Student: Which surface of the target does this binder cover? The target is a nonstructural protein from an unclassified Microviridae phage, possibly just one domain of it.

Target: MKIFTVHDSKAEAYLPPFYMKTKGEALRAFETTVKDTNSQFNKYPHDYTLVELGNFDENSAAIVTHQAPLILANASEYIH

Starting nanobody: EVQLVESGGGLVQAGGSLRLSCVASGIFSEFSLLAWYRQPPGNERDWVATISPIIINYADSVKGRFTVSRDNAKNTLYLQMNSLEPEDTATYYCWDNDRNIWGQGTLVTVSS

Predicted structure:
């Protein structure tokens, strides 16, 4: 499992992390959430950035993070 | 073809609780955005709650009283409604964003 989160630049904080098997799945979930007009990602798209943090091994429960969060997309890329 | 079926509506007294279910005939994807809407009698359909893998969000009028959840193994979206008020009277609909489909609705009536 890969570990993802979203950075909120106004709060200067990260949302609770979530898990997906692939980067593609995380990108699709992010795009869907951004296109929802009721979401904060739609209302303030420049503030929200999807990042990959690392991996979770389902067999050992090991968590291995990247040296730094890997930036995948900003929500503004899905508006327009 | 996927269809959504809501259930659990009915008549309840103010202060009471109901749990609504929305069962899909297909599988919700792990990245699906699902939502509850409601339409009060004589009014437009209003957003109630959204659940996705990233966020859970509520309309201000229901925060702290309603809880949305999902059980992917059962292909079911839930809405737990507590501390019901007469203003919560509406037909409640579930919505699957990925497929852009709506359920038929379930009526909730809250009496004083």
């Amino acid at each position: 499992m890969k570990i993802f989160t979203v950075h909120d630049s106004k709060a200067e904080a990260y949302l609770p992390p979530f898990y997906m098997k692939t980067k593609g799945e995380a990108l699709r979930a992010f795009e869907t959430t951004v296109k929802d007009t009721n979401s904060q990602f739609n209302k303030y798209p420049h503030d929200y950035t999807l990042v990959e943090l690392g991996n979770f091994d389902e067999n050992s429960a090991a968590i291995v993070t990247h040296q730094a969060p890997l930036i995948l997309a900003n929500a503004s890329e899905y508006i327009h | 073809e996927v269809q959504l079926v809501e259930s659990g509506g009915g008549l309840v007294q103010a202060g009471g609780s109901l749990r609504l279910s929305c069962v899909a005939s297909g599988i919700f994807s792990e990245f699906s955005l699902l939502a509850w809407y409601r339409q009060p009698p004589g009014n437009e359909r209003d957003w109630v709650a959204t659940i996705s893998p990233i966020i859970i969000n509520y309309a201000d009028s229901v925060k702290g009283r309603f809880t949305v959840s999902r059980d992917n193994a059962k292909n079911t979206l839930y809405l737990q409604m507590n501390s019901l008020e007469p203003e919560d009277t509406a037909t409640y609909y579930c919505w699957d964003n990925d497929r852009n489909i709506w359920g038929q609705g379930t009526l909730v009536t809250v009496s004083s």

Tutor: It covers a helical face bearing the target's Glu25, Arg28, Ala29, Thr32 and Thr33, flanked by Phe18 and Met20 on a strand and by the stretch from Asp36 to Phe41. Nanobody numbering here is sequential, not Kabat. All structures and binding effects are computed estimates that experiments would need to confirm.

Student: For the first round, does Ile55Gly make the binder better or worse?

Tutor: Far worse, by prediction. In CDR2, Ile55 rests against the target's Thr33, Ser39 and Phe41. With glycine, no reliable binding pose emerges, probably because nothing is left to cover that patch.

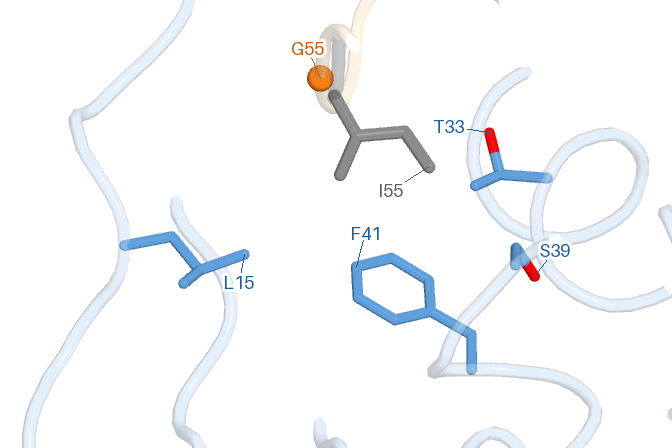
Ile55Gly overlaid on the earlier pose, with the old side chain gray, the new residue orange and the target's Thr33, Ser39 and Phe41 blue. Here and below, any dashes link polar atoms that lie close in one sampled model; some don't hold up in repeat predictions, and the text doesn't count them.

Student: Would Glu30Ser likely compromise the hold on the target?

Tutor: Unlikely; the hold is predicted to tighten. Glu30, in CDR1, puts a negative charge near the target's Glu25, whereas serine hydrogen-bonds to it. Trading repulsion for a bond plausibly explains the gain, and this becomes the best design so far.

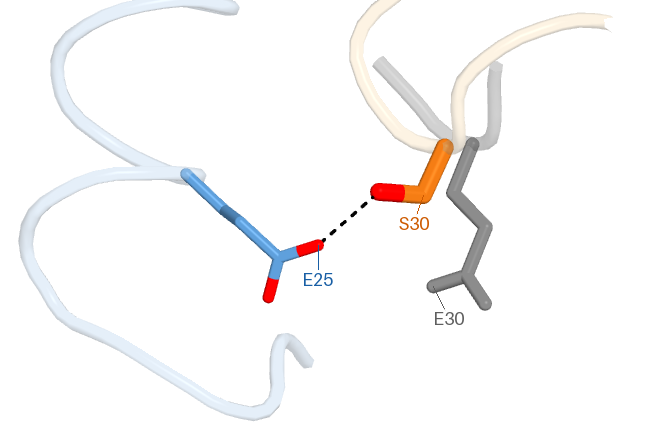
Glu30Ser beside the target's Glu25.

Student: Is Ile54Arg something I'd regret ordering?

Tutor: Probably; predicted binding gets far worse. Ile54, in CDR2, nestles among the target's Phe18, Ala29, Phe30 and Phe41. Arginine gives no dependable pose, presumably because burying a charge in that oily pocket is costly.

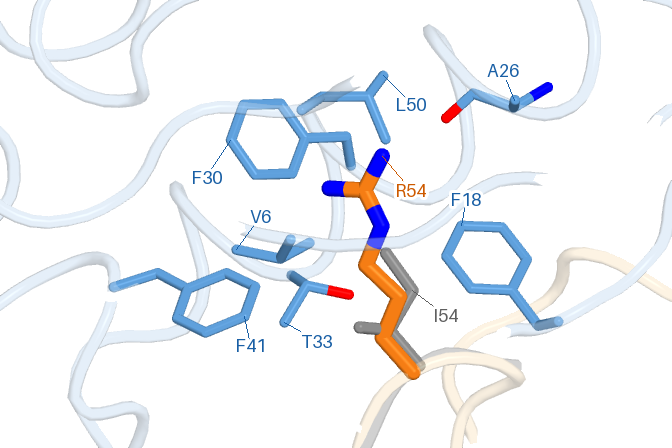
Ile54Arg overlaid on the earlier pose, near the target's Phe18, Phe30 and Phe41.

Student: How would you assess Phe31Leu with Leu33Ile?

Tutor: As a far worse binder, computationally. In CDR1, Phe31 lies against the target's Arg28 and Ala29, and Leu33 against its Thr32 and Asp36. The variant has no convincing pose. Both replacements stay hydrophobic, so shape may matter, whether through the lost ring or the branch nearer the backbone.

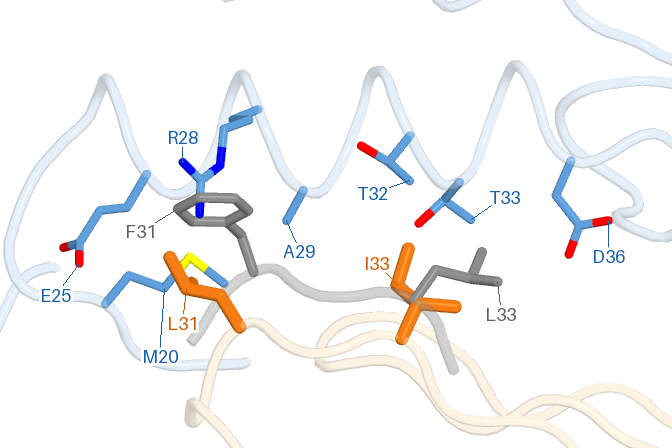
Phe31Leu and Leu33Ile near the target's Arg28, Ala29, Thr32 and Asp36.

Student: Would Ser30Phe with Ser52Tyr weaken the hold?

Tutor: Yes, the prediction weakens greatly. Ser30 hydrogen-bonds to the target's Glu25, and Ser52, in CDR2, to its Thr33. Large rings may not fit where these small hydroxyl groups sit, and the docking becomes uncertain. Either replacement could be responsible.

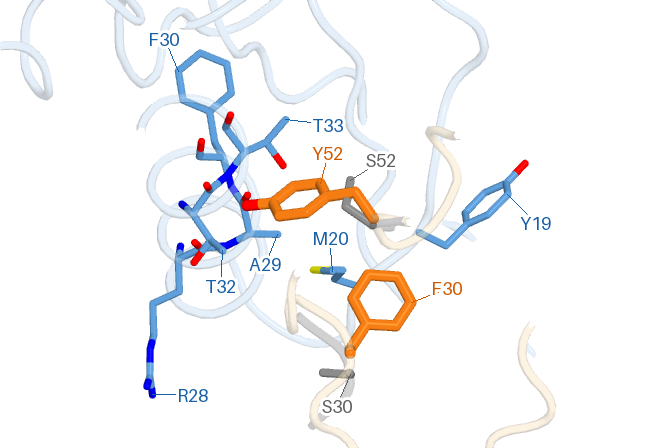
Ser30Phe and Ser52Tyr overlaid on the earlier pose, near the target's Met20, Ala29 and Thr33.

Student: Would I regret ordering Ser30Asn with Leu33Ile?

Tutor: Probably; expected binding falls sharply. The binder's bond to the target's Glu25 and its packing against Thr32 and Asp36 give way to an unresolved pose. Leu33Ile has now appeared in two poor variants, which makes it suspect, though it never appears alone.

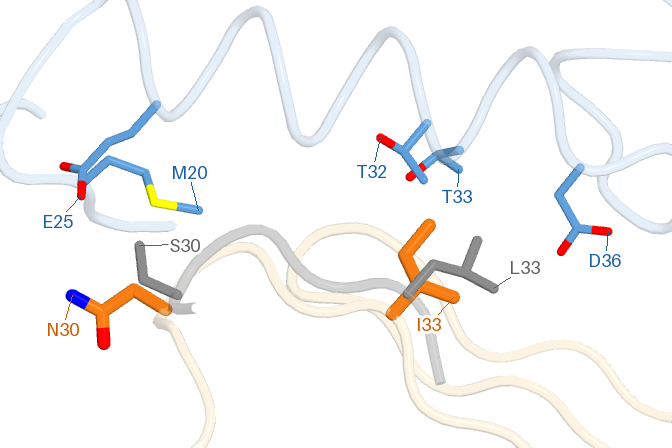
Ser30Asn and Leu33Ile near the target's Glu25, Thr32 and Asp36.

Student: Better or worse with Leu33Phe and Ile54Glu?

Tutor: Far worse, as modelled, and without a trustworthy pose. Phenylalanine adds bulk where leucine meets the target's Thr32 and Asp36, and glutamate brings a charge to the pocket around its Phe18 and Phe41. The arginine result makes that charge a plausible culprit, but the ring may contribute.

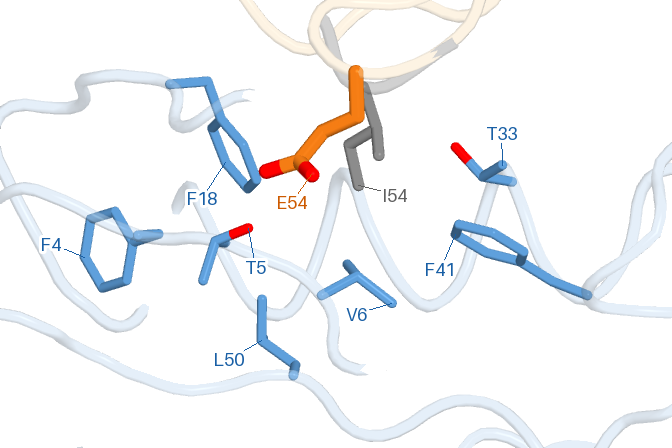
Ile54Glu overlaid on the earlier pose, near the target's Val6, Phe18 and Phe41.

Student: Would Phe31Tyr with Ile55Leu compromise the hold?

Tutor: Unlikely; the modelled hold tightens. Tyrosine keeps the ring against the target's Arg28 and Ala29 and also reaches Glu25. Leucine keeps isoleucine's contact with the target's Thr33 and Phe41, though not Ser39. A ring with a polar tip may suit those charged neighbors, but I can't divide the credit. Both replacements carry forward.

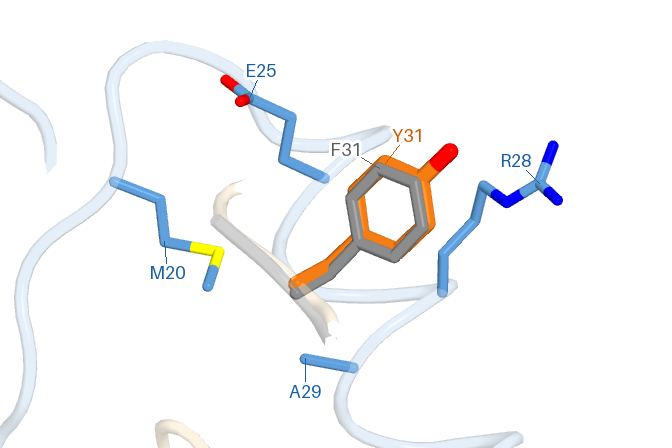
Phe31Tyr near the target's Glu25, Arg28 and Ala29.

Student: Is Ser29Glu with Asn57Leu an order I'd regret?

Tutor: No, predicted binding improves. The binder's position 29, in CDR1, makes no lasting target contact either way. In CDR2, Asn57 only grazes the target's Asn38 and Ser39, while leucine settles against Ser39. That firmer packing is the visible difference, though not an isolated cause. Both stay.

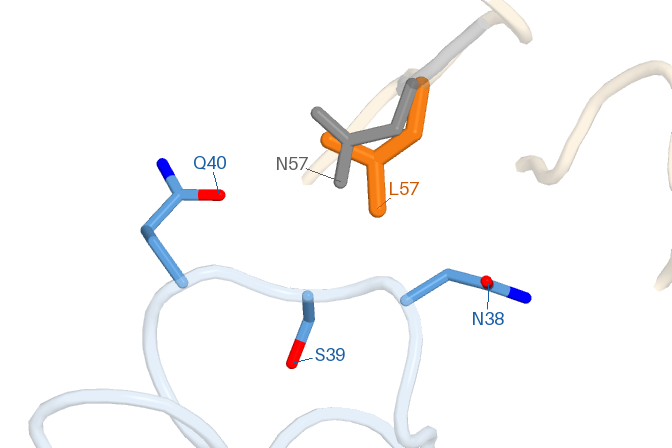
Asn57Leu beside the target's Asn38, Ser39 and Gln40.

Student: Can you assess Leu33Asn with Asp98Ser?

Tutor: The prediction is a far worse binder, with no settled pose. Asp98, in CDR3, only brushes the target's Thr32, while Leu33 leans on Thr32 and Asp36. Losing leucine's nonpolar bulk therefore seems the likelier problem.

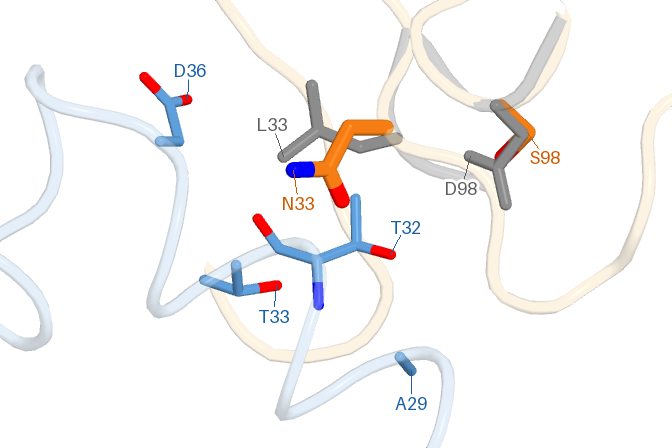
Leu33Asn and Asp98Ser overlaid on the earlier pose, near the target's Thr32, Thr33 and Asp36.

Student: Would Ser30Gln, Leu55Ile and Asp98Leu together loosen the hold?

Tutor: Yes, severely, by prediction. Glutamine gives up serine's bond to the target's Glu25 and merely skims Met20. Isoleucine keeps the target's Thr33 and Phe41 but loses Gln40, which Leu55 touches in the best design so far. Leu98 drops aspartate's faint contact with the target's Thr32. Isoleucine served in earlier designs, so I suspect the lost bond most.

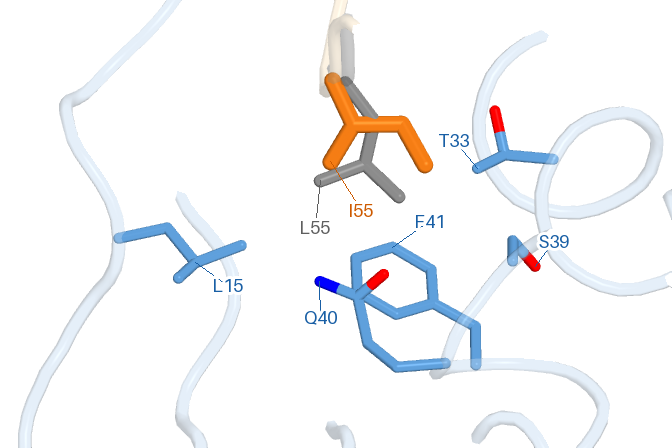
Leu55Ile near the target's Thr33, Gln40 and Phe41.

Student: Would I regret Ser32Ala, Thr50Arg and Ser52Thr?

Tutor: No, computed binding improves, and all three are kept. In CDR2, Thr50 hardly reaches the target's Asp36, but the longer, positive arginine forms a salt bridge with it and lies against Asn38. Thr52 preserves the hydrogen bond to the target's Thr33 and adds packing there. The binder's position 32 has no steady contact before or after.

Elsewhere, Leu57 gains the target's Asn38, while Tyr31 loses its Glu25 and Leu33 its Thr32. The salt bridge and snugger threonine may outweigh those losses.

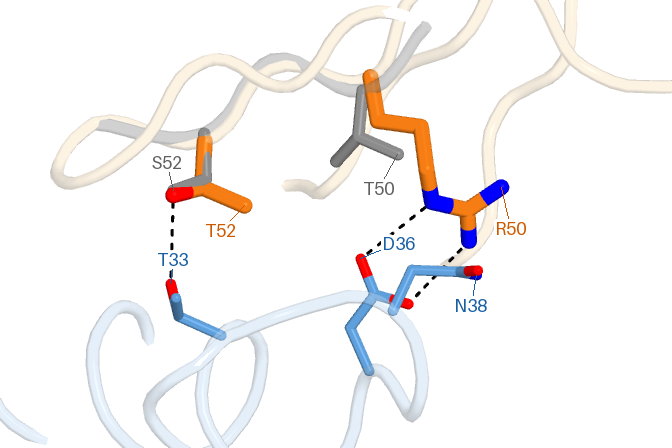
Thr50Arg and Ser52Thr with the target's Thr33, Asp36 and Asn38.

Student: Does Tyr31Arg with Thr52Ile give a better or a worse binder?

Tutor: A far worse one is predicted, and its placement is unclear. Arginine puts a positive charge where the ring meets the target's Arg28 and Ala29. Isoleucine lacks the hydroxyl that bonds threonine to the target's Thr33. Either could do the damage.

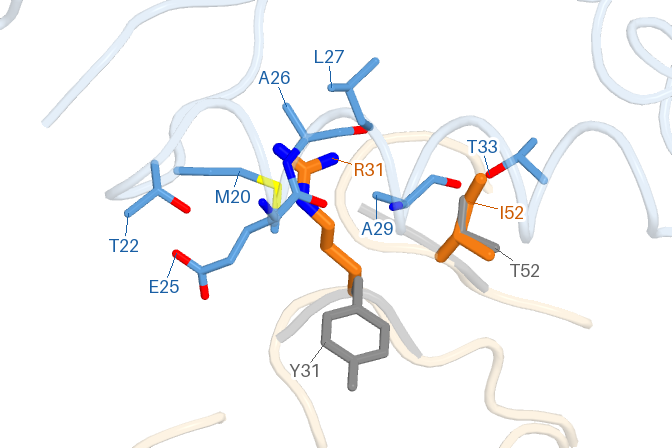
Tyr31Arg and Thr52Ile overlaid on the earlier pose, near the target's Glu25, Ala29 and Thr33.

Student: Would Pro53Val with Asp98Glu compromise the hold?

Tutor: Unlikely; it is expected to tighten. In the best design so far, Pro53 of CDR2 touches the target's Ala29, whereas valine meets Phe18 and Met20, natural partners for a small hydrophobic side chain. Glu98 loses aspartate's slight touch on the target's Thr32, so valine seems the likelier contributor. Both carry forward.

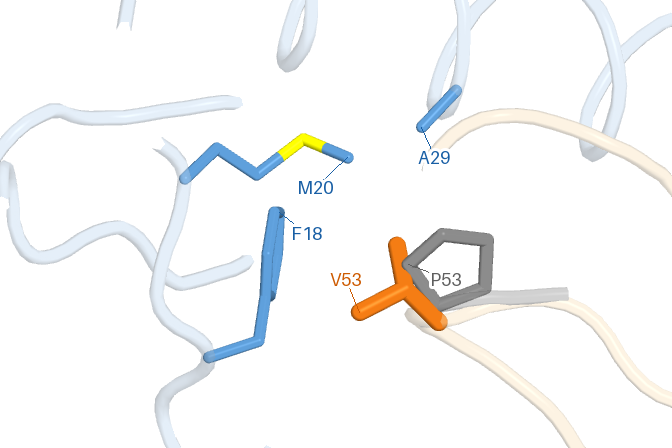
Pro53Val near the target's Phe18, Met20 and Ala29.

Student: Is Arg50Tyr with Asn97Ser something I'd regret ordering?

Tutor: Probably; modelled binding gets far worse. Tyrosine still lies against the target's Asp36 and Asn38 but cannot form the salt bridge. In CDR3, position 97 just grazes the target's Thr32 either way. Tyr31 and Leu33 regain the target's Glu25 and Thr32, respectively, but Ser30 loses its bond to Glu25 and Leu57 its contact with Asn38. Extra packing apparently can't replace the lost polar pairings.

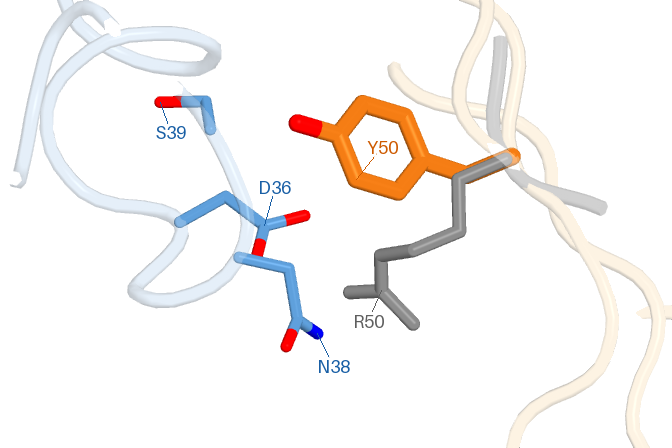
Arg50Tyr beside the target's Asp36, Asn38 and Ser39.

Student: How would you assess Tyr31Thr with Val53Tyr?

Tutor: Far worse by prediction, with no credible pose. Tyr31 now hydrogen-bonds to the target's Arg28 as well as resting on it and Ala29, and threonine is probably too short for that. Tyrosine at 53 may crowd the space valine fills beside the target's Phe18 and Met20.

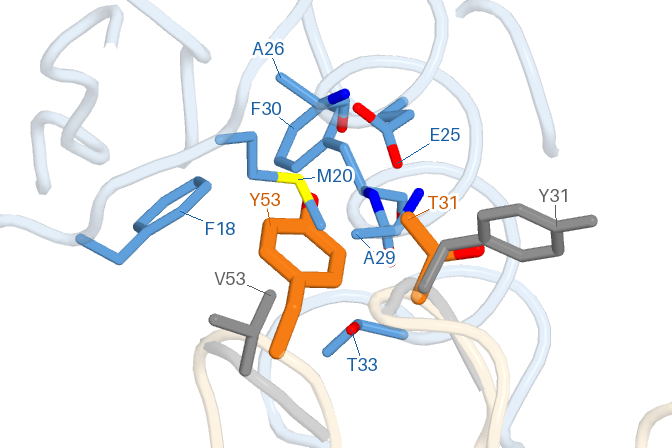
Tyr31Thr and Val53Tyr overlaid on the earlier pose, near the target's Phe18, Met20 and Ala29.

Student: Would Ser30Glu with Tyr31Asn weaken the hold?

Tutor: Yes, the predicted hold weakens. Glutamate swaps the bond to the target's Glu25 for like charges again, reversing the earlier helpful replacement. Asparagine still touches the target's Arg28 and Ala29 but loses tyrosine's hydrogen bond, which may add to the cost.

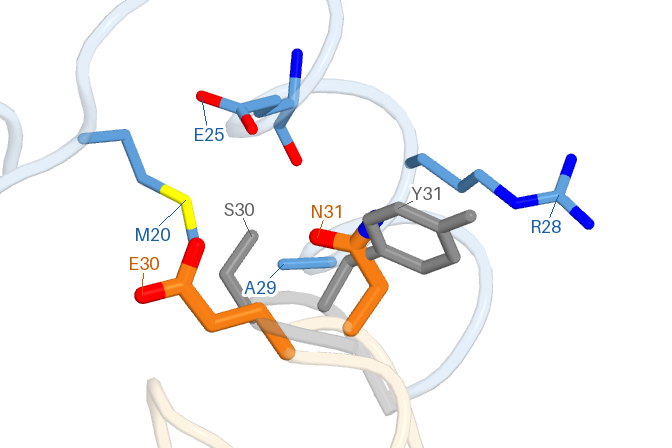
Ser30Glu and Tyr31Asn near the target's Glu25, Arg28 and Ala29.

Student: Would I regret ordering Ser30Lys, Tyr31Met and Arg50Asn?

Tutor: Probably; computed binding is far worse. Lysine might seem a match for the target's Glu25, yet it lies against Met20, and serine's bond is lost. Methionine covers the target's Glu25, Arg28 and Ala29 without tyrosine's hydrogen bond. Asparagine reduces the salt bridge with the target's Asp36 to a hydrogen bond and loses Asn38. These losses may add up.

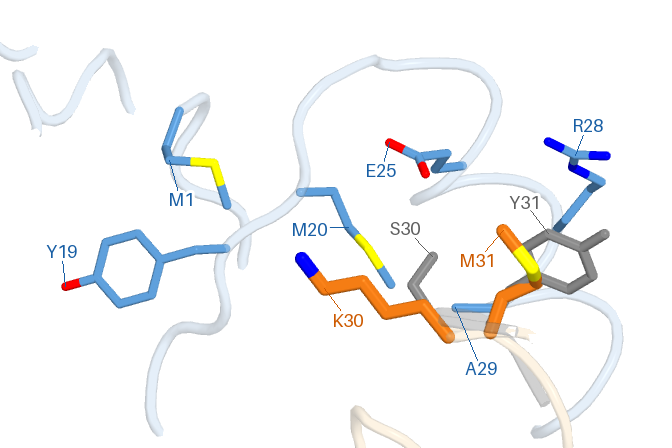
Ser30Lys and Tyr31Met near the target's Met20, Glu25, Arg28 and Ala29.

Student: Which design comes out best overall?

Tutor: The one from the Pro53Val and Asp98Glu round, which also carries Ser29Glu, Glu30Ser, Phe31Tyr, Ser32Ala, Thr50Arg, Ser52Thr, Ile55Leu and Asn57Leu. It is predicted to bind far better than the start, with a confidently modelled interface.

Final nanobody: EVQLVESGGGLVQAGGSLRLSCVASGIFESYALLAWYRQPPGNERDWVARITVILILYADSVKGRFTVSRDNAKNTLYLQMNSLEPEDTATYYCWDNERNIWGQGTLVTVSS

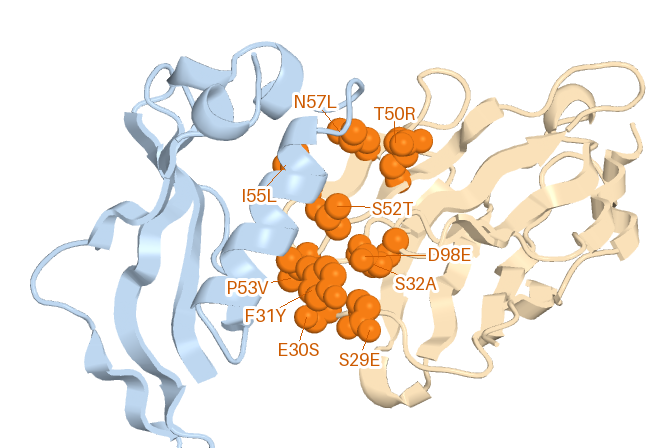
The final complex, with the target pale blue, the binder pale orange and the side chains that differ from the start as orange spheres.

Student: So what does this target want from a binder?

Tutor: The predictions favor a hydrophobic run in CDR2: Val53 against the target's Phe18 and Met20, Ile54 in its aromatic pocket, and Leu55 over its Thr33 and Phe41. Nearby, the binder's Leu33 covers the target's Asp36, while Leu57 and framework Trp47 meet its Asn38.

Around that packing they favor matched polar groups: small hydroxyl side chains at binder positions 30 and 52 for the target's Glu25 and Thr33, tyrosine at 31 for its Arg28, and arginine at 50 for its Asp36.

They disfavor a charge at binder position 54, glycine at 55 and an acid at 30. Replacing Leu33 or Arg50, removing the ring at 31, or adding large rings at 52 or 53 also looks risky, though those warnings come only from combined replacements.